Student: What surface does this nanobody cover on its target, ribosomal protein L22e from Basidiomycota?

The target sequence is: MVRSSPPTHVPLASPKITSSKTAPAHKFYVDASVPVNDSVFDLAAFEKFLHDRIKVDGKPGQLGDVVSVQKEGAKIVLTSSIPFSKRYLKYLTKKHLKKNSFENFLRVVATSKDTYSLKYFKVDQDEAEDEELA

The starting nanobody is: QVQLVESGGGLVQAGGSLRLSCAASGRTKRVFSIAWFRRAPGKEREFVAAIIGPNGKTYYTDSVKGRFTISRDHAKNTVSLQMNSLRPEDTAVYYCAAGMSPRLEDASYDSWGQGTRVTVSA

Modelled complex:
């Protein structure tokens, strides 16, 4: 006999949010160390932007206890006990860069499965994004 | 693929002034930093001044603070270096350089002009 569901406590098969610390939490990073260490990027302003713009139940700025945005050195650490995509984090990061006139100077690079890093462009380098400002 | 052309160099007596210009063309949209460097006879090229970022923050090496002013004209894609109270030790070839980061080291600049000579006589 093969067990069809792994545990007797079907809470793992029930995707309802029970706890962000023990359930399938999402943890992502935005490593801004390069521009922060060069003193051209305001990490606190970016942290606030993420807090104010992330939507939970369609409402921005109401993260409650299900999404956390914290600074750790020159990185943003985002944790979520609800579905949260890495690409949504990239989208918000690019939006912040555009709002602060950094769209042409900083690119958002996936450096691992859970991390984006802010990097300067190199000669003749474009992002994979389809938009380029004149 | 940024092209930089310096102008405004020449011969001037100590205490005098010169204004250098750097005209940038080509793919300038990614240029974060435009700087002036100089190379005096027998010396390595050294940083003089830079203007960086969207808000135009400026930096100067200590020996030129209060005497030199860097400025930028976005409409004309030019950067100028106003050099006042010139001294014989300011004699050098002055180079305009463009980079894609805020770092001020020589190696951080990707594009360079041909240089314009400034000679300050006693």
């Amino acid at each position: 006999m093969v067990r069809s569901s792994p545990p007797t406590h079907v809470p793992l098969a029930s995707p309802k949010i029970t706890s962000s610390k023990t359930a399938p939490a999402h943890k992502f990073y935005v490593d801004a160390s390069v521009p922060v260490n060069d003193s051209v990027f305001d990490l606190a302003a970016f942290e606030k932007f993420l807090h104010d713009r992330i939507k939970v139940d369609g409402k921005p700025g109401q993260l409650g206890d299900v999404v956390s945005v914290q600074k750790e050195g020159a990185k943003i650490v985002l944790t979520s006990s609800i579905p949260f995509s890495k690409r949504y984090l990239k989208y918000l990061t690019k939006k912040h860069l555009k709002k602060n006139s950094f769209e042409n100077f900083l690119r958002v690079v996936a450096t691992s499965k859970d991390t984006y890093s802010l990097k300067y462009f190199k000669v003749d380098q474009d992002e994979a994004e389809d938009e380029e400002l004149a | 693929q940024v092209q930089l052309v310096e102008s405004g160099g020449g011969l001037v007596q100590a205490g005098g002034s010169l204004r250098l210009s750097c005209a940038a063309s080509g793919r300038t949209k990614r240029v974060f930093s435009i700087a002036w460097f100089r190379r005096a006879p027998g010396k390595e090229r050294e940083f003089v001044a830079a203007i960086i970022g969207p808000n135009g923050k400026t930096y100067y090496t200590d020996s030129v603070k209060g005497r030199f002013t860097i400025s930028r004209d976005h409409a004309k894609n030019t950067v100028s270096l106003q050099m006042n109270s010139l001294r014989p030790e300011d004699t050098a070839v002055y180079y305009c350089a463009a980079g894609m980061s805020p770092r001020l080291e020589d190696a951080s600049y990707d594009s360079w002009g041909q240089g314009t000579r400034v000679t300050v006589s006693a």

Tutor: It covers a hydrophobic patch formed by target V40, F102, F105, Y120, F121 and V123, mostly in loops, bordered by helical D38 and an acidic stretch from D124 to E127. Numbering is sequential along each chain, without an antibody scheme. Every structure and outcome here is computed rather than measured, with each effect judged from a modelled interface.

Student: Is binding gained or reduced with the binder mutations R27→G and F32→V?

Tutor: Greatly reduced, in the prediction. In CDR1, R27 has no steady partner, but F32 rests against target V40, F102 and F105. The mutant cannot be placed reliably. Losing the aromatic ring is the likelier cause, though neither mutation is isolated.

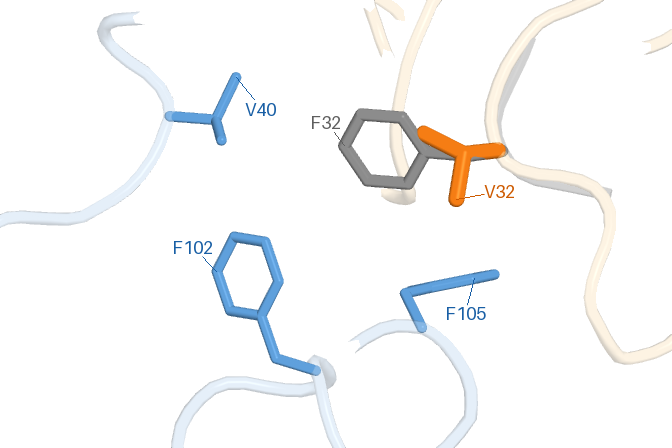
F32→V is overlaid on the parent's pose, with the old side chain gray, the new one orange, and target V40, F102 and F105 blue. Each close-up shows one of several predicted models, with close polar atoms joined by dashes; the discussion ignores those that don't recur across predictions.

Student: How do M100→Y and P102→I alter the interaction?

Tutor: It is predicted to be much diminished. In CDR3, M100 lies along target F121, K122 and V123, while P102 nestles against target D38, V40 and Y120. With both replaced, no dependable binding position emerges.

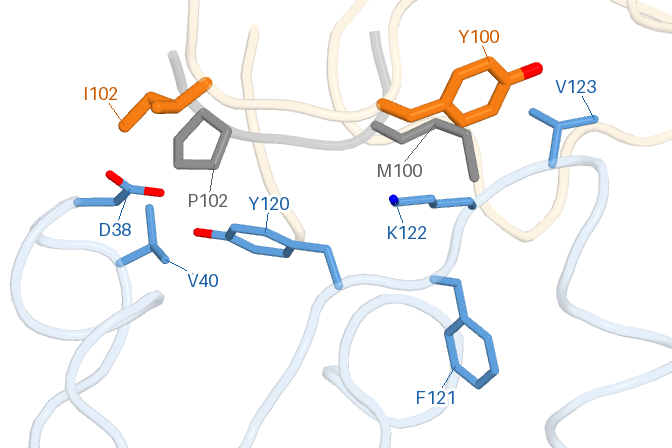
M100→Y and P102→I are shown with target D38, V40 and Y120 to V123.

Student: Are F32→G and S101→M bad news for binding?

Tutor: Yes, very bad news, as modelled. Glycine strips away the ring that meets the hydrophobic patch, and methionine adds bulk where binder S101 touches target Y120. Either could explain why the pose becomes uncertain.

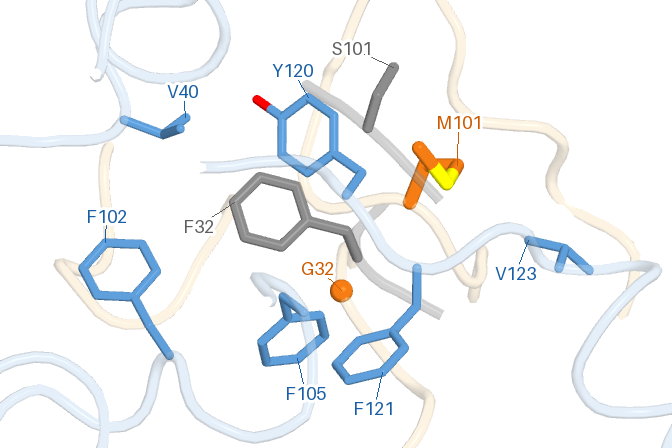
F32→G and S101→M are shown with target V40, F102, F105 and Y120.

Student: Is the binder improved by P54→M?

Tutor: It appears not; predicted binding worsens sharply. P54 in CDR2 sits against target S101 and F105, and the mutant has no trustworthy placement. A long, flexible methionine may fit poorly where proline offers a compact ring and a restrained backbone.

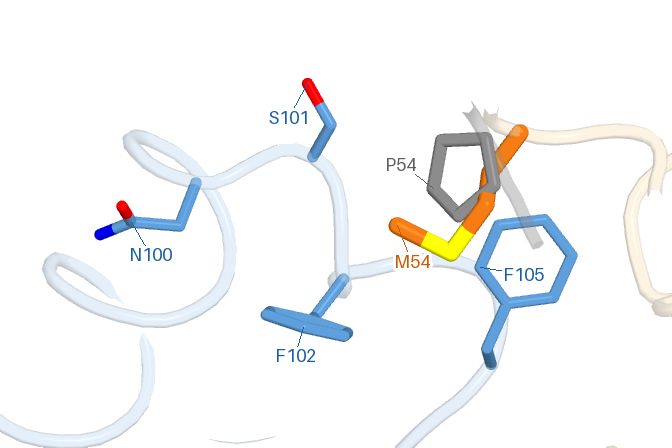
P54→M is shown with target N100, S101, F102 and F105.

Student: Is binding gained or reduced with M100→Y alone?

Tutor: Gained, by prediction, and this design becomes the parent. Y100 keeps target V123 but gives up F121 and K122. Elsewhere, binder Q1 gains a backbone hydrogen bond to target D124, and binder R30 settles against target N104, so the ring may help seat the nanobody. This also casts suspicion on P102→I in the earlier pair.

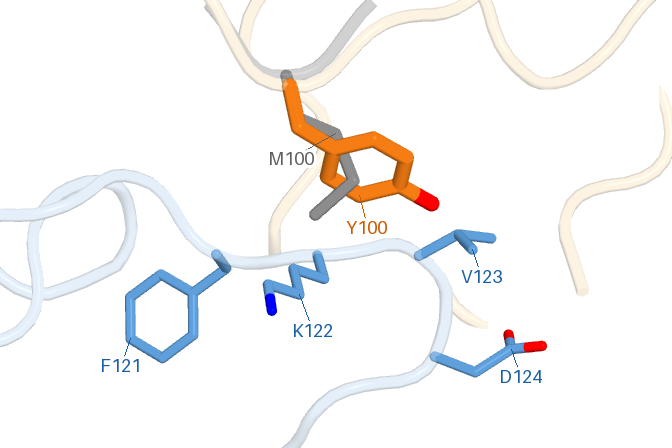
M100→Y is shown with target F121, K122, V123 and D124.

Student: What do S101→G and R103→G do to the interaction?

Tutor: The computed interaction is greatly diminished. CDR3 loses the serine touching target Y120 and the arginine that forms a salt bridge with target D38, leaving the pose unresolved. The glycines may also loosen the loop.

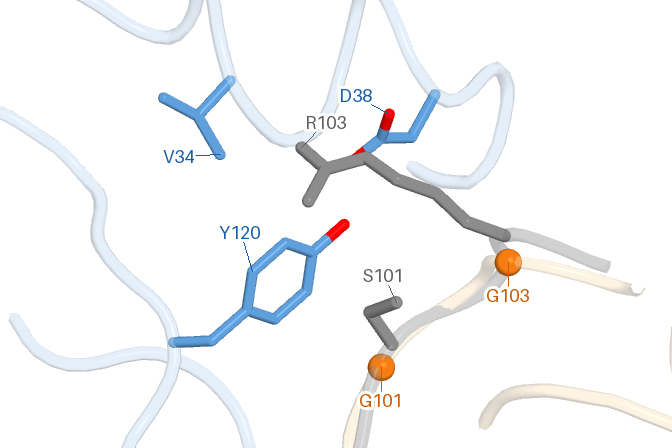
S101→G and R103→G are shown with target V34, D38 and Y120.

Student: Is R103→M bad news?

Tutor: Yes, predicted binding is far worse. Methionine is long but uncharged, and only grazes target D38. The new contacts of binder Q1 and R30 disappear too. Length apparently cannot substitute for the salt bridge.

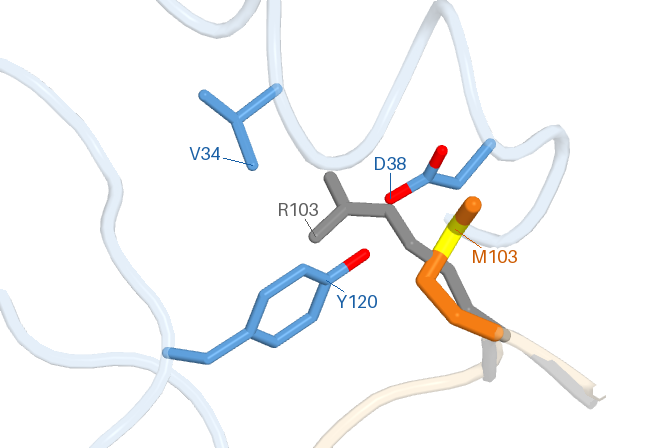
R103→M is shown with target V34, D38 and Y120.

Student: Does P102→V improve the binder?

Tutor: It appears not; modelled binding falls steeply. Proline fits against target D38, V40 and Y120, whereas valine yields no reliable complex. Since both are small and nonpolar, proline's ring shape or its hold on the backbone probably matters.

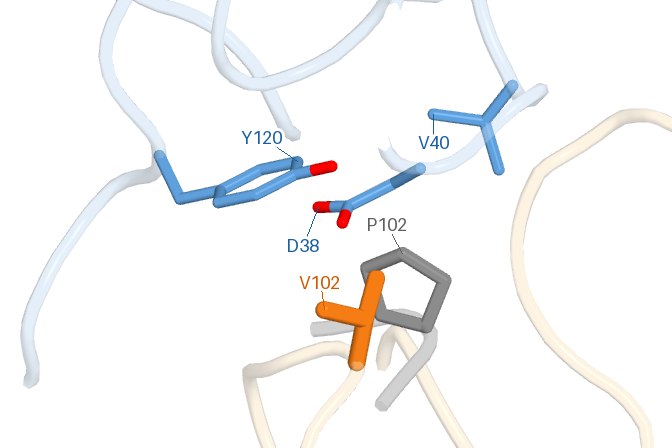
P102→V is shown with target D38, V40 and Y120.

Student: Is binding gained or reduced with R30→Y and R103→K?

Tutor: Heavily reduced, in the prediction. Tyrosine in CDR1 still touches target N104 and F121, and lysine still pairs with target D38, although binder Q1 loses its hydrogen bond. The contacts do not explain so large a drop.

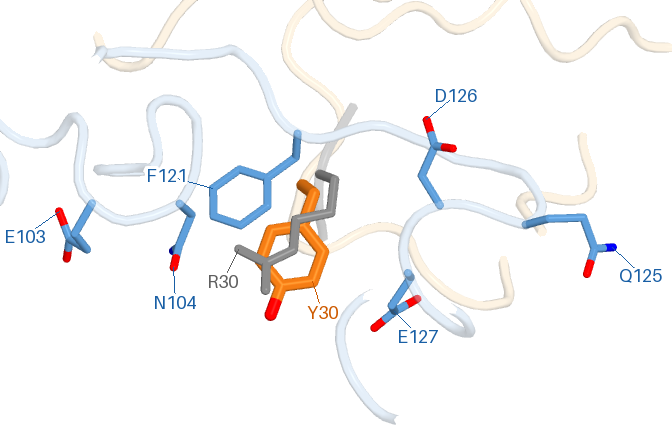
R30→Y is shown with target N104, F121, D126 and E127.

Student: How do R27→G and R103→L alter the interaction?

Tutor: It is expected to be much diminished. In this parent, R27 hydrogen-bonds to the backbone of target D124. Glycine has no side chain to do that, and leucine cannot form the salt bridge to target D38. No convincing pose remains.

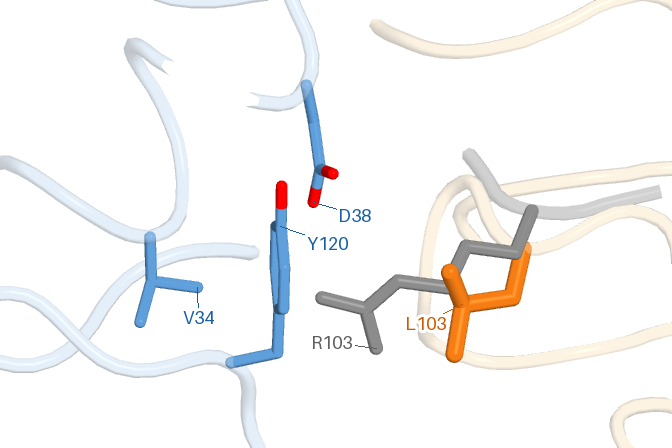
R103→L is shown with target V34, D38 and Y120.

Student: Are Y100→F and S101→G bad news?

Tutor: Yes, the predicted loss is large. Phenylalanine still meets target V123, but glycine scarcely reaches target Y120. Binder P102 also loses target V40, and binder Q1 its hydrogen bond. A side chain at 101 may steady CDR3, though the missing tyrosine hydroxyl could matter too.

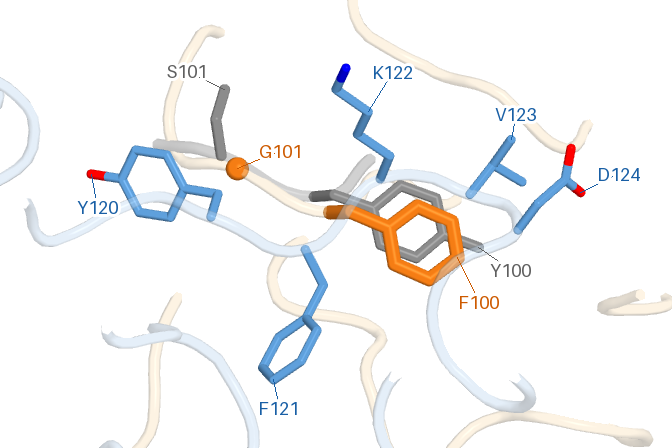
Y100→F and S101→G are shown with target Y120 to D124.

Student: Is the binder improved by G53→A and S101→T?

Tutor: It appears so in the prediction, and both mutations carry forward. Alanine gives CDR2 a methyl group against target F105, where glycine has no steady contact. Threonine stays on target Y120, and its branching may stiffen CDR3. Binder F32 also gains target Y120, while binder P54 leaves target S101. Neither mutation can take sole credit.

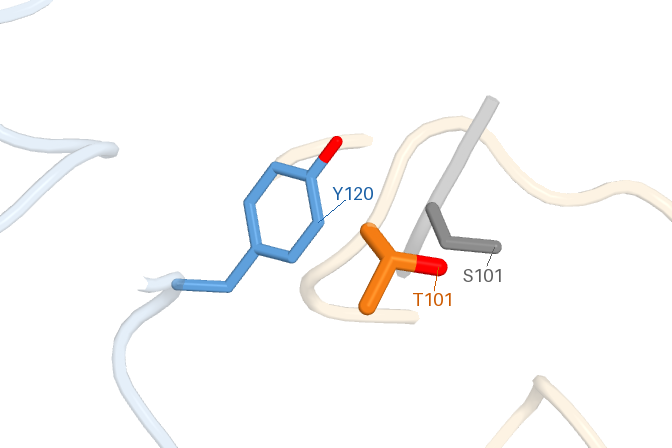
S101→T is shown with target Y120.

Student: Is binding gained or reduced with R27→Y?

Tutor: Neither; predicted binding is about the same, so the parent stays. Here R27 has no persistent contact, while tyrosine leans on target D124. That added touch seems to be worth little.

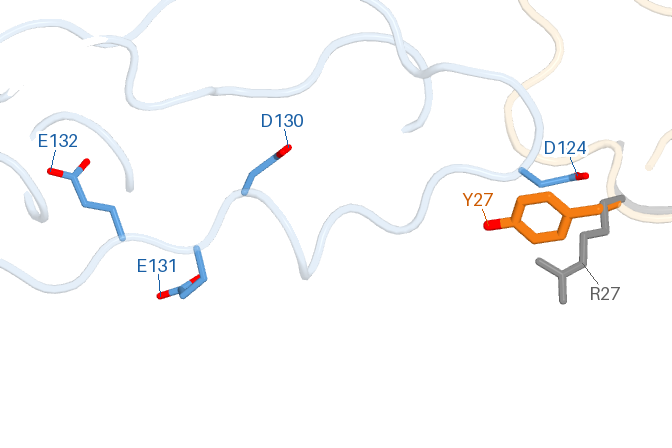
R27→Y is shown with target D124, D130, E131 and E132.

Student: What do F32→W and Y100→A do to the interaction?

Tutor: It is greatly diminished, as computed. Tryptophan keeps target V40, F105 and Y120 and adds F102, while alanine touches target K122 as well as V123. Binder R30 even gains contacts with target V123 and Q125, so the contacts leave the drop unexplained. Perhaps tryptophan crowds the patch, or alanine buries too little surface.

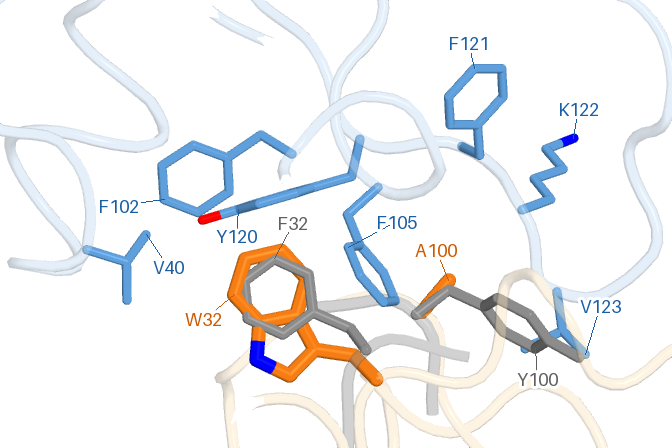
F32→W and Y100→A are shown with target V40, F102, F105 and Y120 to V123.

Student: Is R103→S bad news?

Tutor: Yes, very bad news for predicted binding. Arginine both lies against target D38 and pairs with its charge. Short, neutral serine presumably does neither, and the nanobody's placement becomes doubtful.

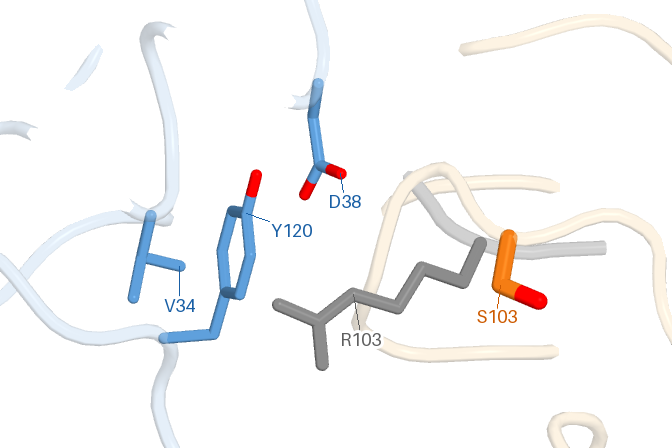
R103→S is shown with target V34, D38 and Y120.

Student: Do A53→S and T101→G improve the binder?

Tutor: It appears not; modelled binding is far worse. The parent's A53 touches target F105 and its T101 touches target Y120. The mutations make the first more polar and remove the second side chain, and there is no reliable pose to separate their effects.

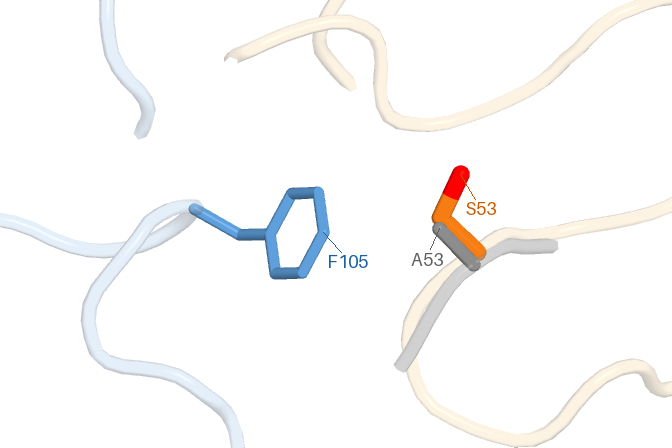
A53→S is shown with target F105.

Student: Is binding gained or reduced with I52→L and A53→S?

Tutor: Gained, by prediction, making this the new parent. In CDR2, leucine only brushes target V40, as isoleucine does, and serine keeps alanine's contact with target F105, so the contacts reveal no cause. Since S53 is accommodated here, T101→G is the likelier problem in the previous design.

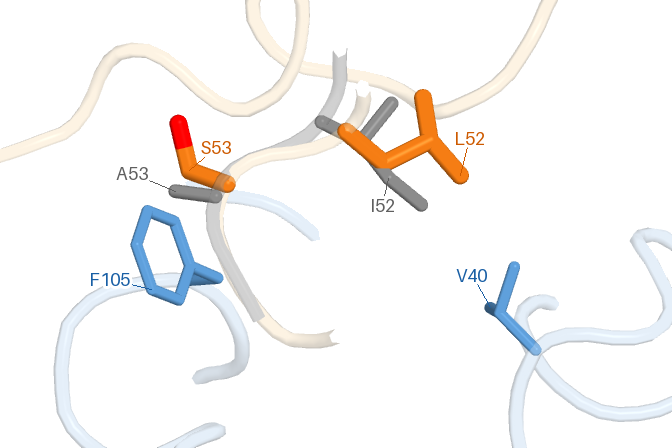
I52→L and A53→S are shown with target V40 and F105.

Student: How do R30→G and Y100→D alter the interaction?

Tutor: It is predicted to be much diminished. R30 hydrogen-bonds to the backbone of target N104, lies against target F121 and forms a salt bridge with target E127. Glycine removes that side chain, while aspartate replaces the ring on target V123 with a negative charge near the acidic stretch. Either could account for the lack of a clear pose.

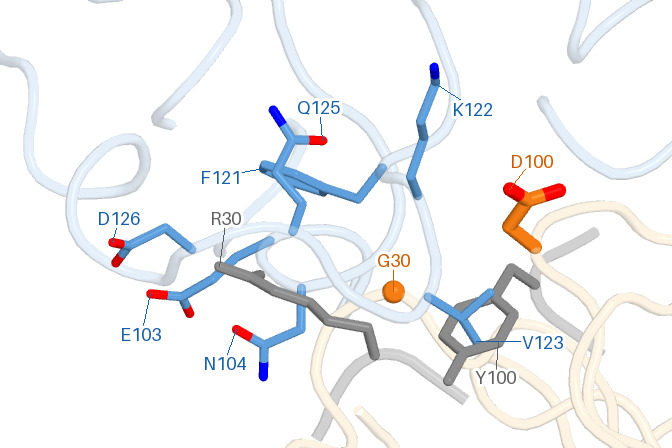
R30→G and Y100→D are shown with target N104, F121, V123 and D126.

Student: Which design ranks best overall?

Tutor: The one carrying I52→L, G53→S, M100→Y and S101→T. It is predicted to bind far better than the start, with a confidently modelled interface.

Its sequence is: QVQLVESGGGLVQAGGSLRLSCAASGRTKRVFSIAWFRRAPGKEREFVAAILSPNGKTYYTDSVKGRFTISRDHAKNTVSLQMNSLRPEDTAVYYCAAGYTPRLEDASYDSWGQGTRVTVSA

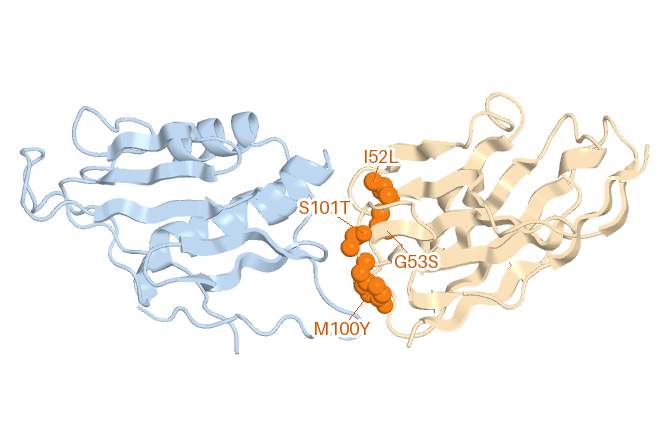
The whole final complex is shown with the target pale blue, the binder pale orange, and side chains that differ from the start as orange spheres.

Student: So what does this target want from a binder?

Tutor: The predictions favor close packing on the hydrophobic patch and positive charge along its acidic border. Single mutations give the clearest support to binder R103 at target D38, binder prolines 54 and 102 against target F105 and Y120 respectively, and tyrosine over methionine at binder 100, on target V123.

Paired mutations suggest, less firmly, that the binder should keep phenylalanine at 32, arginine at 30, threonine at 101, and a small side chain at 53, with serine doing best beside L52. Binder R27 and K29 pair with target D126 and E127 in the best design, though position 27 also tolerates tyrosine.

The predictions disfavor neutral residues at binder 103 and the replacements tried for either proline. Every design with glycine at 101, or a smaller or larger residue at 32, also fares much worse, though always alongside another mutation.